# Shaping a minibinder against an SRPBCC domain protein

The surface covered by the binder lay along a helix near the target's C-terminus and spread onto neighbouring loops, mixing hydrophobic side chains with acidic and basic ones. The target was an SRPBCC domain-containing protein from Actinacidiphila, and the binder was a helical miniprotein of 74 residues. All structures and outcomes here were predicted by computer, and none was verified in the laboratory.

Target sequence: MTSDNSYTKTLSLAATREEVFAALTDPDQVTAWWSAKSTTGSGETGGELQITFGTEEQPTVMRVLAAHRPDVVVWEVTSSPLIPDWEGTRPTFTMTTTDGGCRLDFTHHGLVPTLECFELCNVDWRRFLVRLGAHAEQHG

Starting binder: SRARRRYVELAREYLALVREFTGSAEALRRLDPAEMRRLARNTRWFVRMNLPPADPFELSEDELVRLIRQIIAE

Predicted starting complex, target first:
């Protein structure tokens, strides 16, 4: 039985795939577009990102399952004190070259409408994916 | 206080985004008590992600429900 209800979003960006990939794998860039307090660790395959938001002292932790330059980044949420429903889910980013730059296909595997956080997460991803794109376009 | 003002501003921002993405202000006015409490908990999560670390502030769930009802009625 496979859930097709995972949150998805597609954006057309003026940034290149390489610029979007850098924004997803460089901890300082993750801090910028996600408006985090700080991000530490490694965005490379097998690494781990620790992202601290707002007033929380404990980070959201992403294990980097895949970072295949320049077109795929897969995270697994291993700890999420702000949004417990995120644990075990997988934000997944796929970048495809287009005439205008890049198409970003985002799927947050496991983020489904029955989760308590779904409406918040819909709001947040709509906001922050736009900010990721704008950030990548400015740092190109 | 500055922290309280920031909290209220962030809560208003979240509710504006929810209204925009659901497409209906009337839907927010018709929430049953359980739906309202879920909205309040999600509002709290949004605010916690965006408050500055140096100025923590928190409302109870009951205080948030009252704030949300006030904002929706505006």
């Amino acid at each position: 039985m496979t859930s097709d209800n995972s949150y998805t979003k597609t954006l057309s960006l003026a940034a290149t795939r390489e610029e979007v990939f850098a924004a997803l794998t460089d901890p300082d860039q993750v801090t910028a577009w996600w408006s985090a307090k700080s991000t530490t660790g490694s965005g490379e395959t097998g690494g781990e990102l620790q992202i601290t938001f707002g007033t929380e002292e404990q980070p959201t932790v992403m294990r980097v399952l895949a970072a295949h330059r320049p077109d795929v980044v897969v995270w697994e949420v291993t700890s999420s004190p702000l949004i417990p429903d995120w644990e075990g889910t997988r934000p997944t980013f796929t970048m495809t070259t287009t005439d205008g730059g890049c198409r970003l296909d985002f799927t947050h595997h496991g983020l489904v409408p029955t989760l308590e956080c779904f409406e918040l997460c819909n709001v947040d991803w709509r906001r922050f994916l736009v900010r990721l794109g704008a950030h990548a376009e400015q740092h190109g | 206080s500055r922290a309280r003002r920031r909290y209220v501003e962030l809560a208003r921002e979240y509710l504006a985004l929810v209204r925009e993405f659901t497409g209906s202000a009337e839907a927010l006015r018709r929430l049953d008590p359980a739906e309202m409490r879920r909205l309040a908990r999600n509002t709290r999560w949004f605010v916690r992600m965006n408050l500055p670390p140096a100025d923590p502030f928190e409302l109870s769930e009951d205080e948030l429900v009252r704030l949300i009802r006030q904002i929706i009625a505006e």

Each trial mutated the best binder so far, called the baseline, and was compared with it. The first baseline was the starting design, which had no reliable placement on the target.

## Trial 1: L17D and P53N

L17D put an acid in the binder's first helix, and P53N replaced a loop proline. Neither original residue had assignable contacts. The predicted effect was negative. The variant also lacked a dependable pose, so no interaction could explain the loss, and both mutations were dropped.

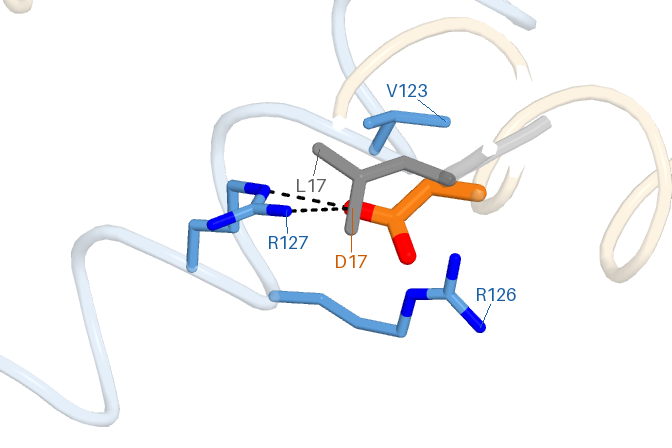
L17D near target V123, R126 and R127, with the old side chain gray, the new one orange and target residues blue. Here and below, any dashes link polar atoms that lie close in one sampled model; the text goes by what most predictions agree on, which may be fewer bonds.

## Trial 2: F21Q and P53S

F21Q in helix 1 and P53S in the loop made two sites polar, again with no known contacts to lose. Predicted affinity was essentially unchanged. Q21 hydrogen-bonded to target E119 and lay against target N122 and V123, while S53 grazed target K37 and T55. These contacts brought no evident advantage, and the baseline stayed.

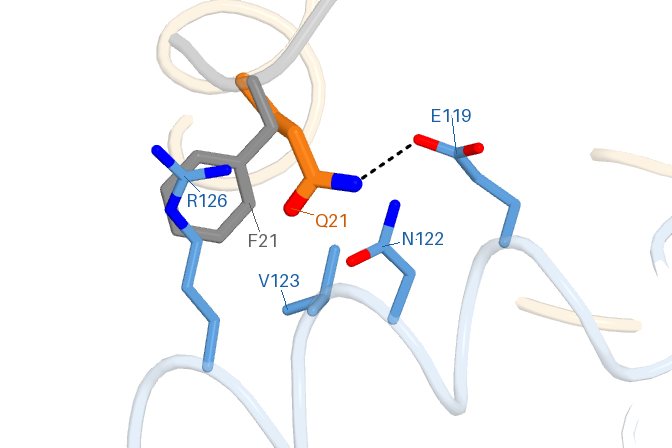
F21Q beside target E119, N122, V123 and R126.

## Trial 3: V18E and R38Q

V18E added a negative charge to helix 1, and R38Q removed a positive one from helix 3. Neither old residue had a defined partner. The variant was expected to be a weaker binder and was discarded. Its placement remained uncertain, leaving the cause open.

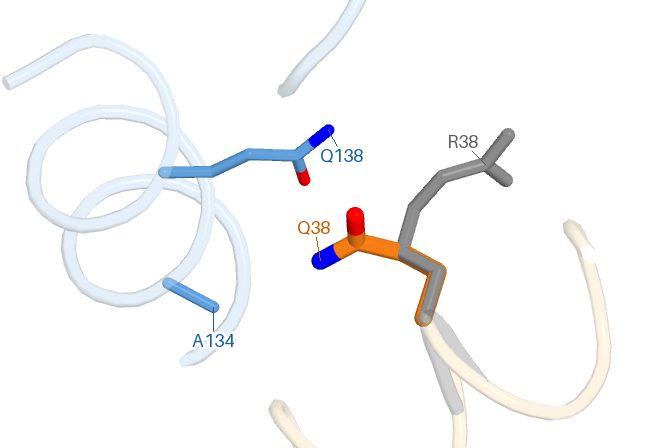
R38Q with target A134 and Q138, the old binder overlaid on the new pose.

## Trial 4: V18R and W45I

V18R placed an arginine in helix 1, and W45I shrank a bulky aromatic residue in helix 3, both in the still unplaced starting design. The result was a large predicted gain, and this variant became the baseline.

The binder now had a defined pose. R18 rested against target E119 and V123, and I45 nestled among target L82, I83 and L120. Isoleucine may have fitted this hydrophobic patch where tryptophan was too large, and arginine plausibly suited its acidic neighbour. Their separate contributions were unknown.

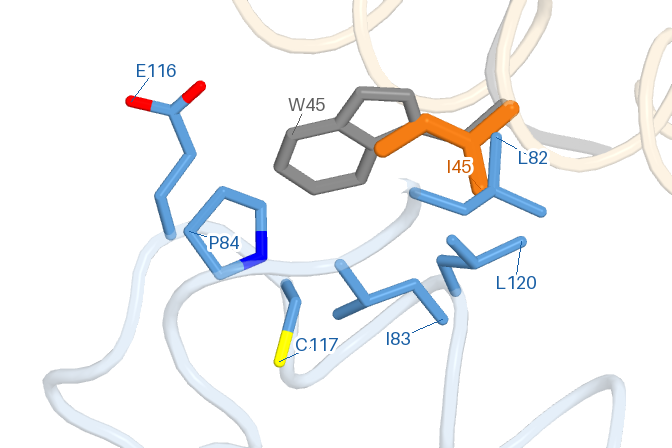
W45I among target L82, I83, P84, E116, C117 and L120.

## Trial 5: L17I and R48Y

L17I altered a helix 1 leucine lying against target V123 and R127. R48Y replaced a helix 3 arginine that formed a salt bridge with target E56. The variant was predicted to bind far more weakly, and no reliable pose remained. Tyrosine could not supply the charge pairing, though isoleucine's different branching may also have hurt. Neither was kept.

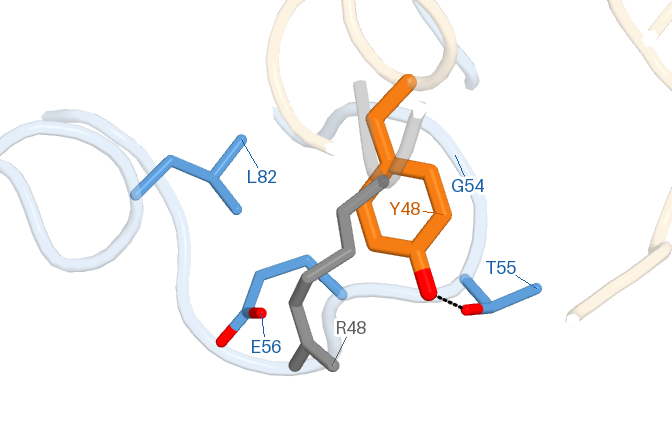
R48Y near target G54, T55, E56 and L82.

## Trial 6: F21D and M49K

F21D replaced a ring that leaned on target N122, V123 and R126. M49K changed a helix 3 methionine that touched target F53 and L82 and made a backbone-to-backbone hydrogen bond with target G54. Together they were expected to enhance affinity, and both entered the baseline.

D21 formed a hydrogen bond with target N122 and a salt bridge with target R126. K49 preserved the methionine's contacts and added a salt bridge to target D124, since lysine can pack with its carbon chain while pairing its charged tip. Better charge matching was the likely benefit.

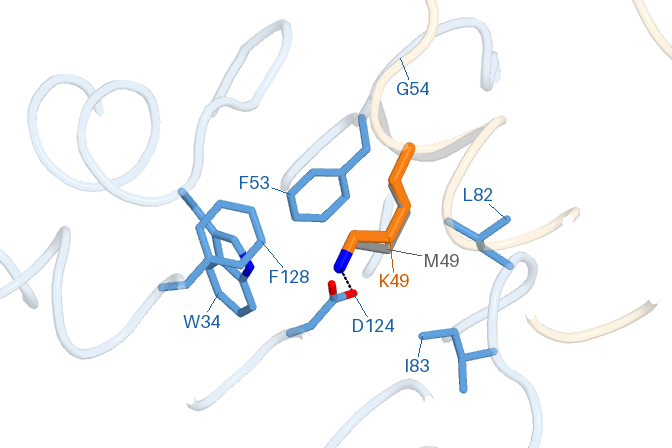
M49K among target W34, F53, G54, L82, I83, D124 and F128.

## Trial 7: K49Y and N50H

K49Y replaced the lysine bridging to target D124, and N50H changed its neighbour, which only brushed target R127. A large predicted loss followed, and the pair was rejected. The binder no longer had a trustworthy placement. A rigid ring may have fitted poorly where flexible chains had lain against target F53 and L82, but the histidine could have contributed.

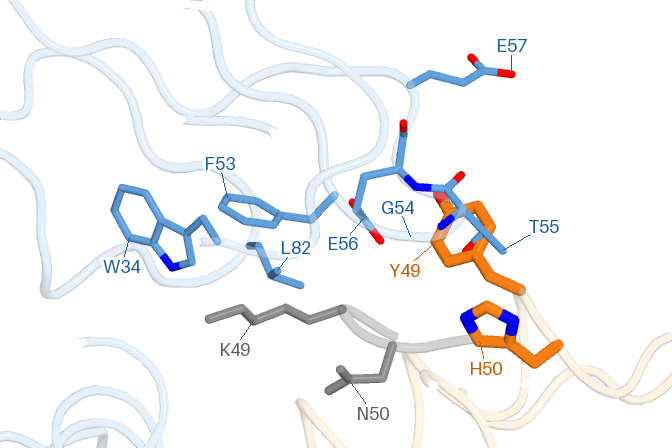
K49Y and N50H overlaid on the earlier pose, near target W34, F53, G54, T55, E56, E57 and L82.

## Trial 8: K49M and S60P

K49M restored methionine in place of the lysine paired with target D124, while S60P changed a loop residue with no lasting target contact. The predicted effect was neutral, so the baseline stood. M49 retained the packing and backbone bond without the salt bridge, and P60 had no steady partner either. This suggested that the bridge was dispensable and that F21D mattered more in trial 6, although S60P clouded the comparison.

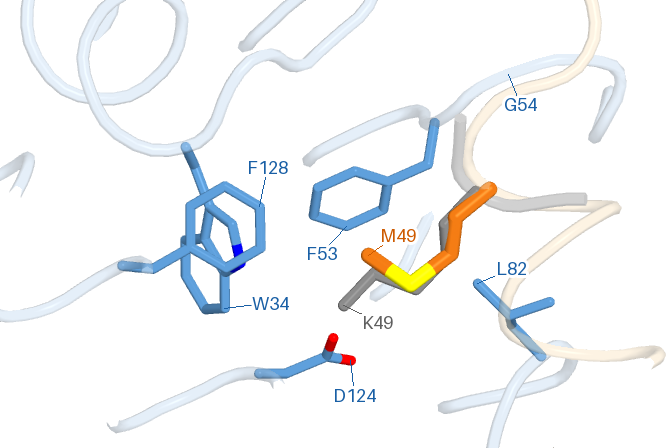
K49M among target W34, F53, G54, L82, D124 and F128.

## Trial 9: Y14F and I45L

Y14F removed the hydroxyl from a helix 1 tyrosine resting on target L120 and V123. I45L reshaped the side chain against target L82, I83 and L120. The variant was expected to be a much weaker binder and was set aside. No dependable pose survived these conservative changes, suggesting that at least one site needed more than hydrophobicity alone.

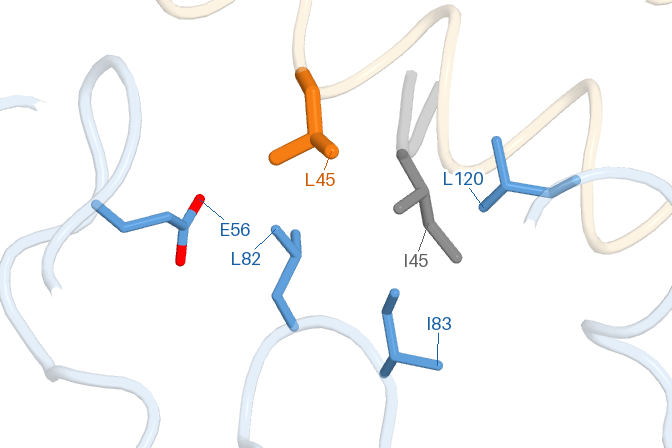
I45L overlaid on the earlier pose, with target E56, L82, I83 and L120.

## Trial 10: R18Q and R48G

R18Q and R48G removed two arginines, one lying against target E119 and the other bridging to target E56. The predicted effect was strongly negative, and both were abandoned. The binder's placement became uncertain, perhaps because two acidic sites lost their positive neighbours at once. Glycine also tends to destabilize helices.

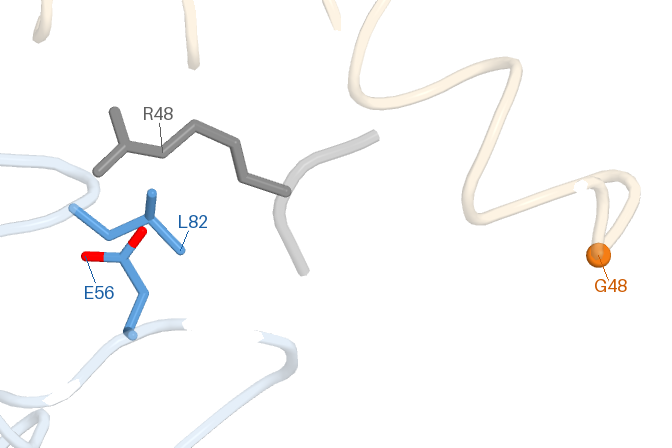
R48G overlaid on the earlier pose, near target E56 and L82.

## Trial 11: R48G and P56T

R48G again removed the partner of target E56, now alongside P56T at a loop proline that skimmed target T55. This pair was expected to reduce affinity and was not adopted. G48 made a backbone hydrogen bond with target T55, but the salt bridge was gone, T56 had no steady contact, and binder I45 lost touch with target L82. The milder loss than in trial 10 hinted that R18Q had done harm there.

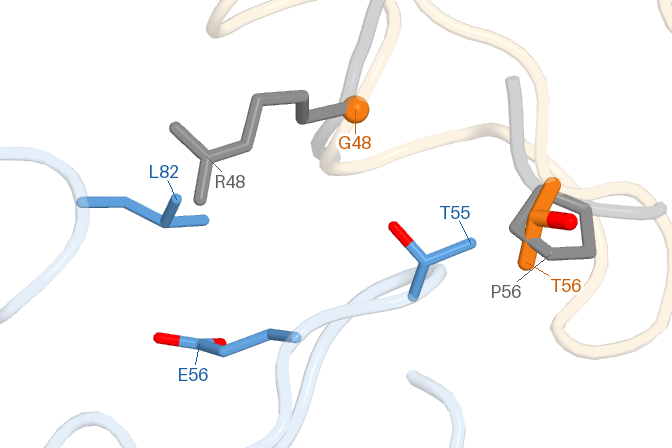
R48G and P56T near target T55, E56 and L82.

## Trial 12: R41L and P56Y

R41L replaced a helix 3 arginine salt-bridged to target E116, and P56Y enlarged the residue at the edge of target T55. The outcome was a large predicted loss, leaving the baseline in place. L41 still touched target E116, Y56 lay on target T55, and binder P53 gained contact with target G54. The extra packing apparently could not replace a charge pair, though the tyrosine may have carried its own cost.

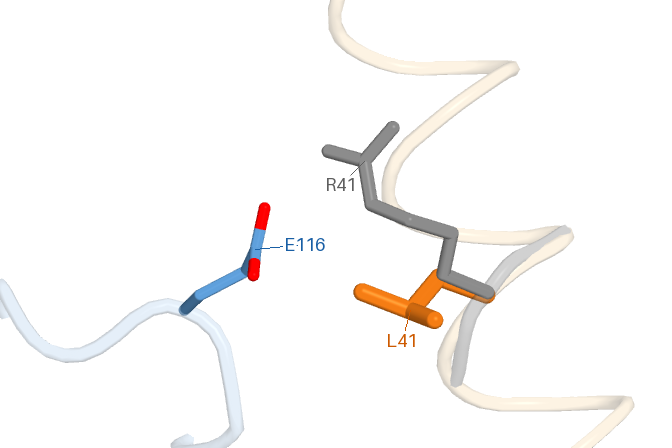
R41L beside target E116.

## Trial 13: F46D and R48I

F46D put an acid in place of a helix 3 ring packed against target L120 and R127, while R48I removed the partner of target E56. The variant was predicted to bind much more weakly and was discarded.

D46 paired with target R127 but sat close to the like-charged target D124, and I48 touched target L82. Binder R18 gained a salt bridge to target E119, but binder E13 lost its bridge to target R127, and binder K49 lost its backbone bond to target G54. Repulsion and lost interactions probably outweighed the additions.

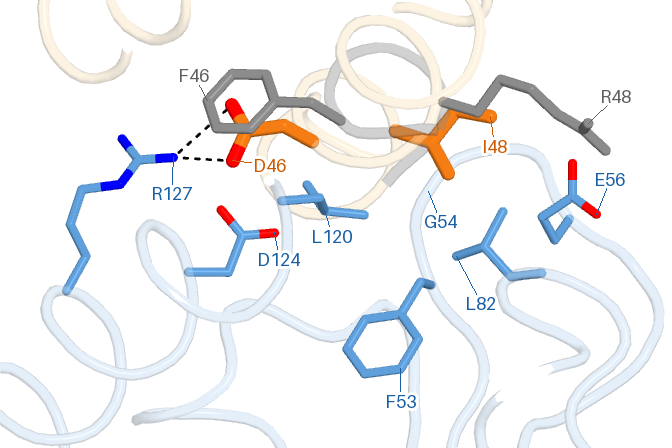
R48I and F46D with target F53, G54, E56, L82, L120, D124 and R127.

## Trial 14: R48H and P53L

R48H shortened the residue reaching target E56, and P53L replaced a proline resting on target K37. The predicted effect was negative, and neither was retained. H48 made only glancing contact with target G54 and T55, as did L53 with target T55. Histidine, shorter and mostly uncharged, seemed a poor substitute for arginine, although the lost proline contact may also have counted.

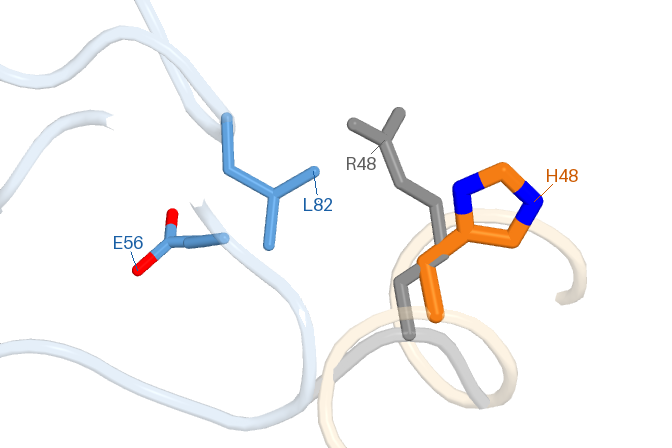
R48H near target E56 and L82.

## Trial 15: L17Q and P56S

L17Q made the residue against target V123 and R127 polar, and P56S replaced the proline grazing target T55. No real change in affinity was predicted, and the baseline held. Q17 still touched target V123 and hydrogen-bonded to target R126, S56 stayed in light contact with target T55, and binder F46 gained packing on target V123. Position 17 apparently did not require a hydrophobic residue.

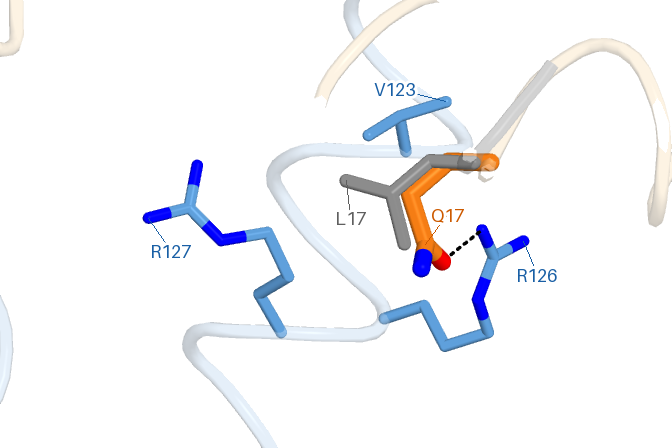
L17Q beside target V123, R126 and R127.

## Trial 16: R18H and K49R

R18H changed the arginine against target E119. K49R enlarged the lysine contacting target F53, G54, L82 and D124. The variant was expected to be a weaker binder and was dropped. H18 still touched target E119, and R49 kept the packing and salt bridge but lost the backbone bond to target G54. That loss, or the reduced charge at position 18, could have been responsible.

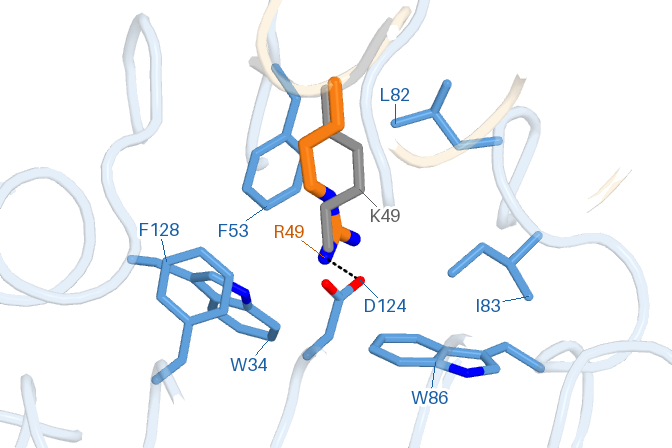
K49R among target W34, F53, L82, I83, W86, D124 and F128.

## Trial 17: L17E and I72L

L17E introduced an acid where leucine met target V123 and R127, and I72L altered a helix 4 residue with no steady target contact. The variant was predicted to bind more tightly and became the baseline.

E17 kept the contact with target V123 and formed salt bridges with target R126 and R127, while L72 remained without a partner. Glutamate was the likelier contributor, though it was not tested alone. It offered a charge that glutamine lacked and more reach than the aspartate tried in the unplaced starting design.

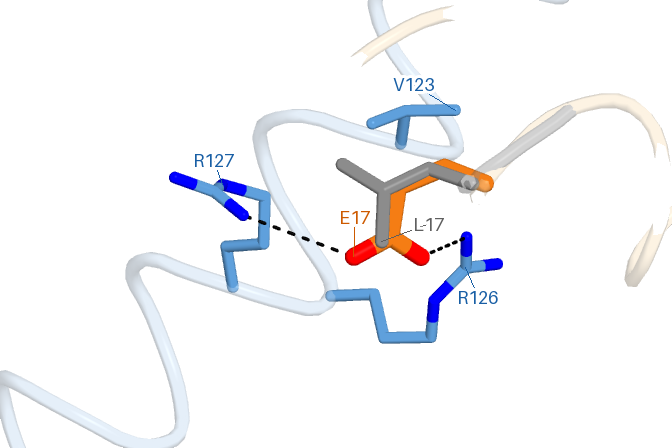
L17E beside target V123, R126 and R127.

## Trial 18: R44Q and L51A

R44Q neutralized a helix 3 arginine with no persistent target contact, and L51A trimmed a loop leucine lying on target T55. The pair was expected to reduce affinity sharply and was rejected. No reliable pose remained. L51 may have anchored the loop, but so little lost contact did not fully explain the result.

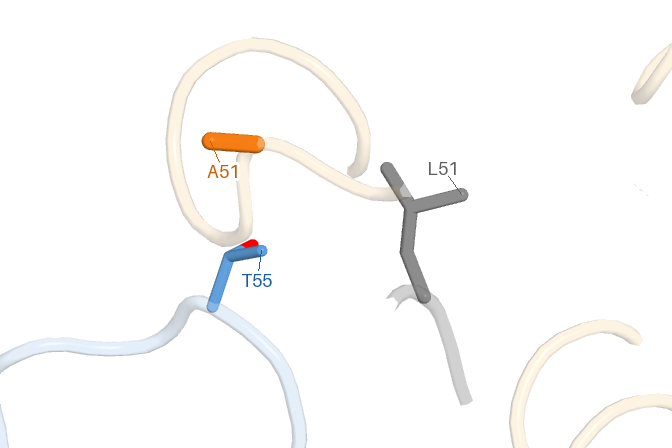
L51A overlaid on the earlier pose, beside target T55.

## The resulting design

The best design came from trial 17 and carried L17E, V18R, F21D, W45I, M49K and I72L. It had a confidently modelled interface and was predicted to bind far more tightly than the start.

Final binder: SRARRRYVELAREYLAERREDTGSAEALRRLDPAEMRRLARNTRIFVRKNLPPADPFELSEDELVRLIRQILAE

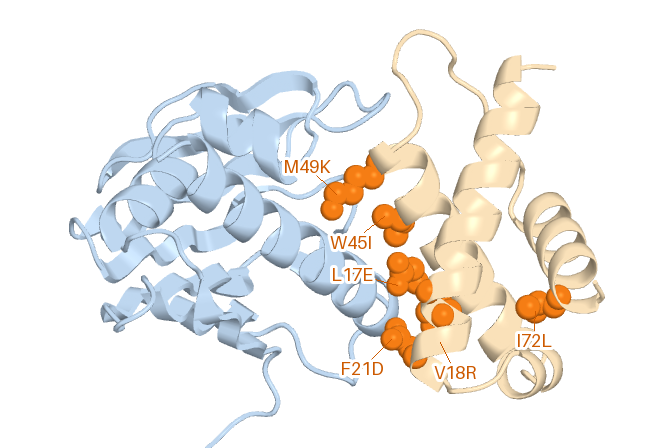
The whole final complex, with the target pale blue, the binder pale orange and side chains that differ from the start as orange spheres.

## What this target wants from a binder

The predictions favored a closely fitted hydrophobic centre, with binder I45 against target L82, I83 and L120, and binder Y14 and F46 also covering target L120. Position 49 accepted a long, flexible lysine or methionine that packed on target F53 and L82 and preserved the backbone bond to target G54. In the binder's loop, L51 and P53 rested on target T55 and K37.

Around this centre, the predictions favored complementary charges. Acids at binder positions 13, 17 and 21 met target R126 and R127. Binder R18 and R38 faced target E119, binder R41 paired with target E116, and binder R48 with target E56. Binder R38 and N42 also hydrogen-bonded to the target backbone around E116.

Because mutations came in pairs, individual blame remained uncertain. Still, the predictions argued against replacing those arginines, placing an acid at binder position 46 near target D124, putting large rings at 45 or 49, or trimming L51. Even conservative swaps at binder positions 14 and 45, made together, brought a large predicted loss.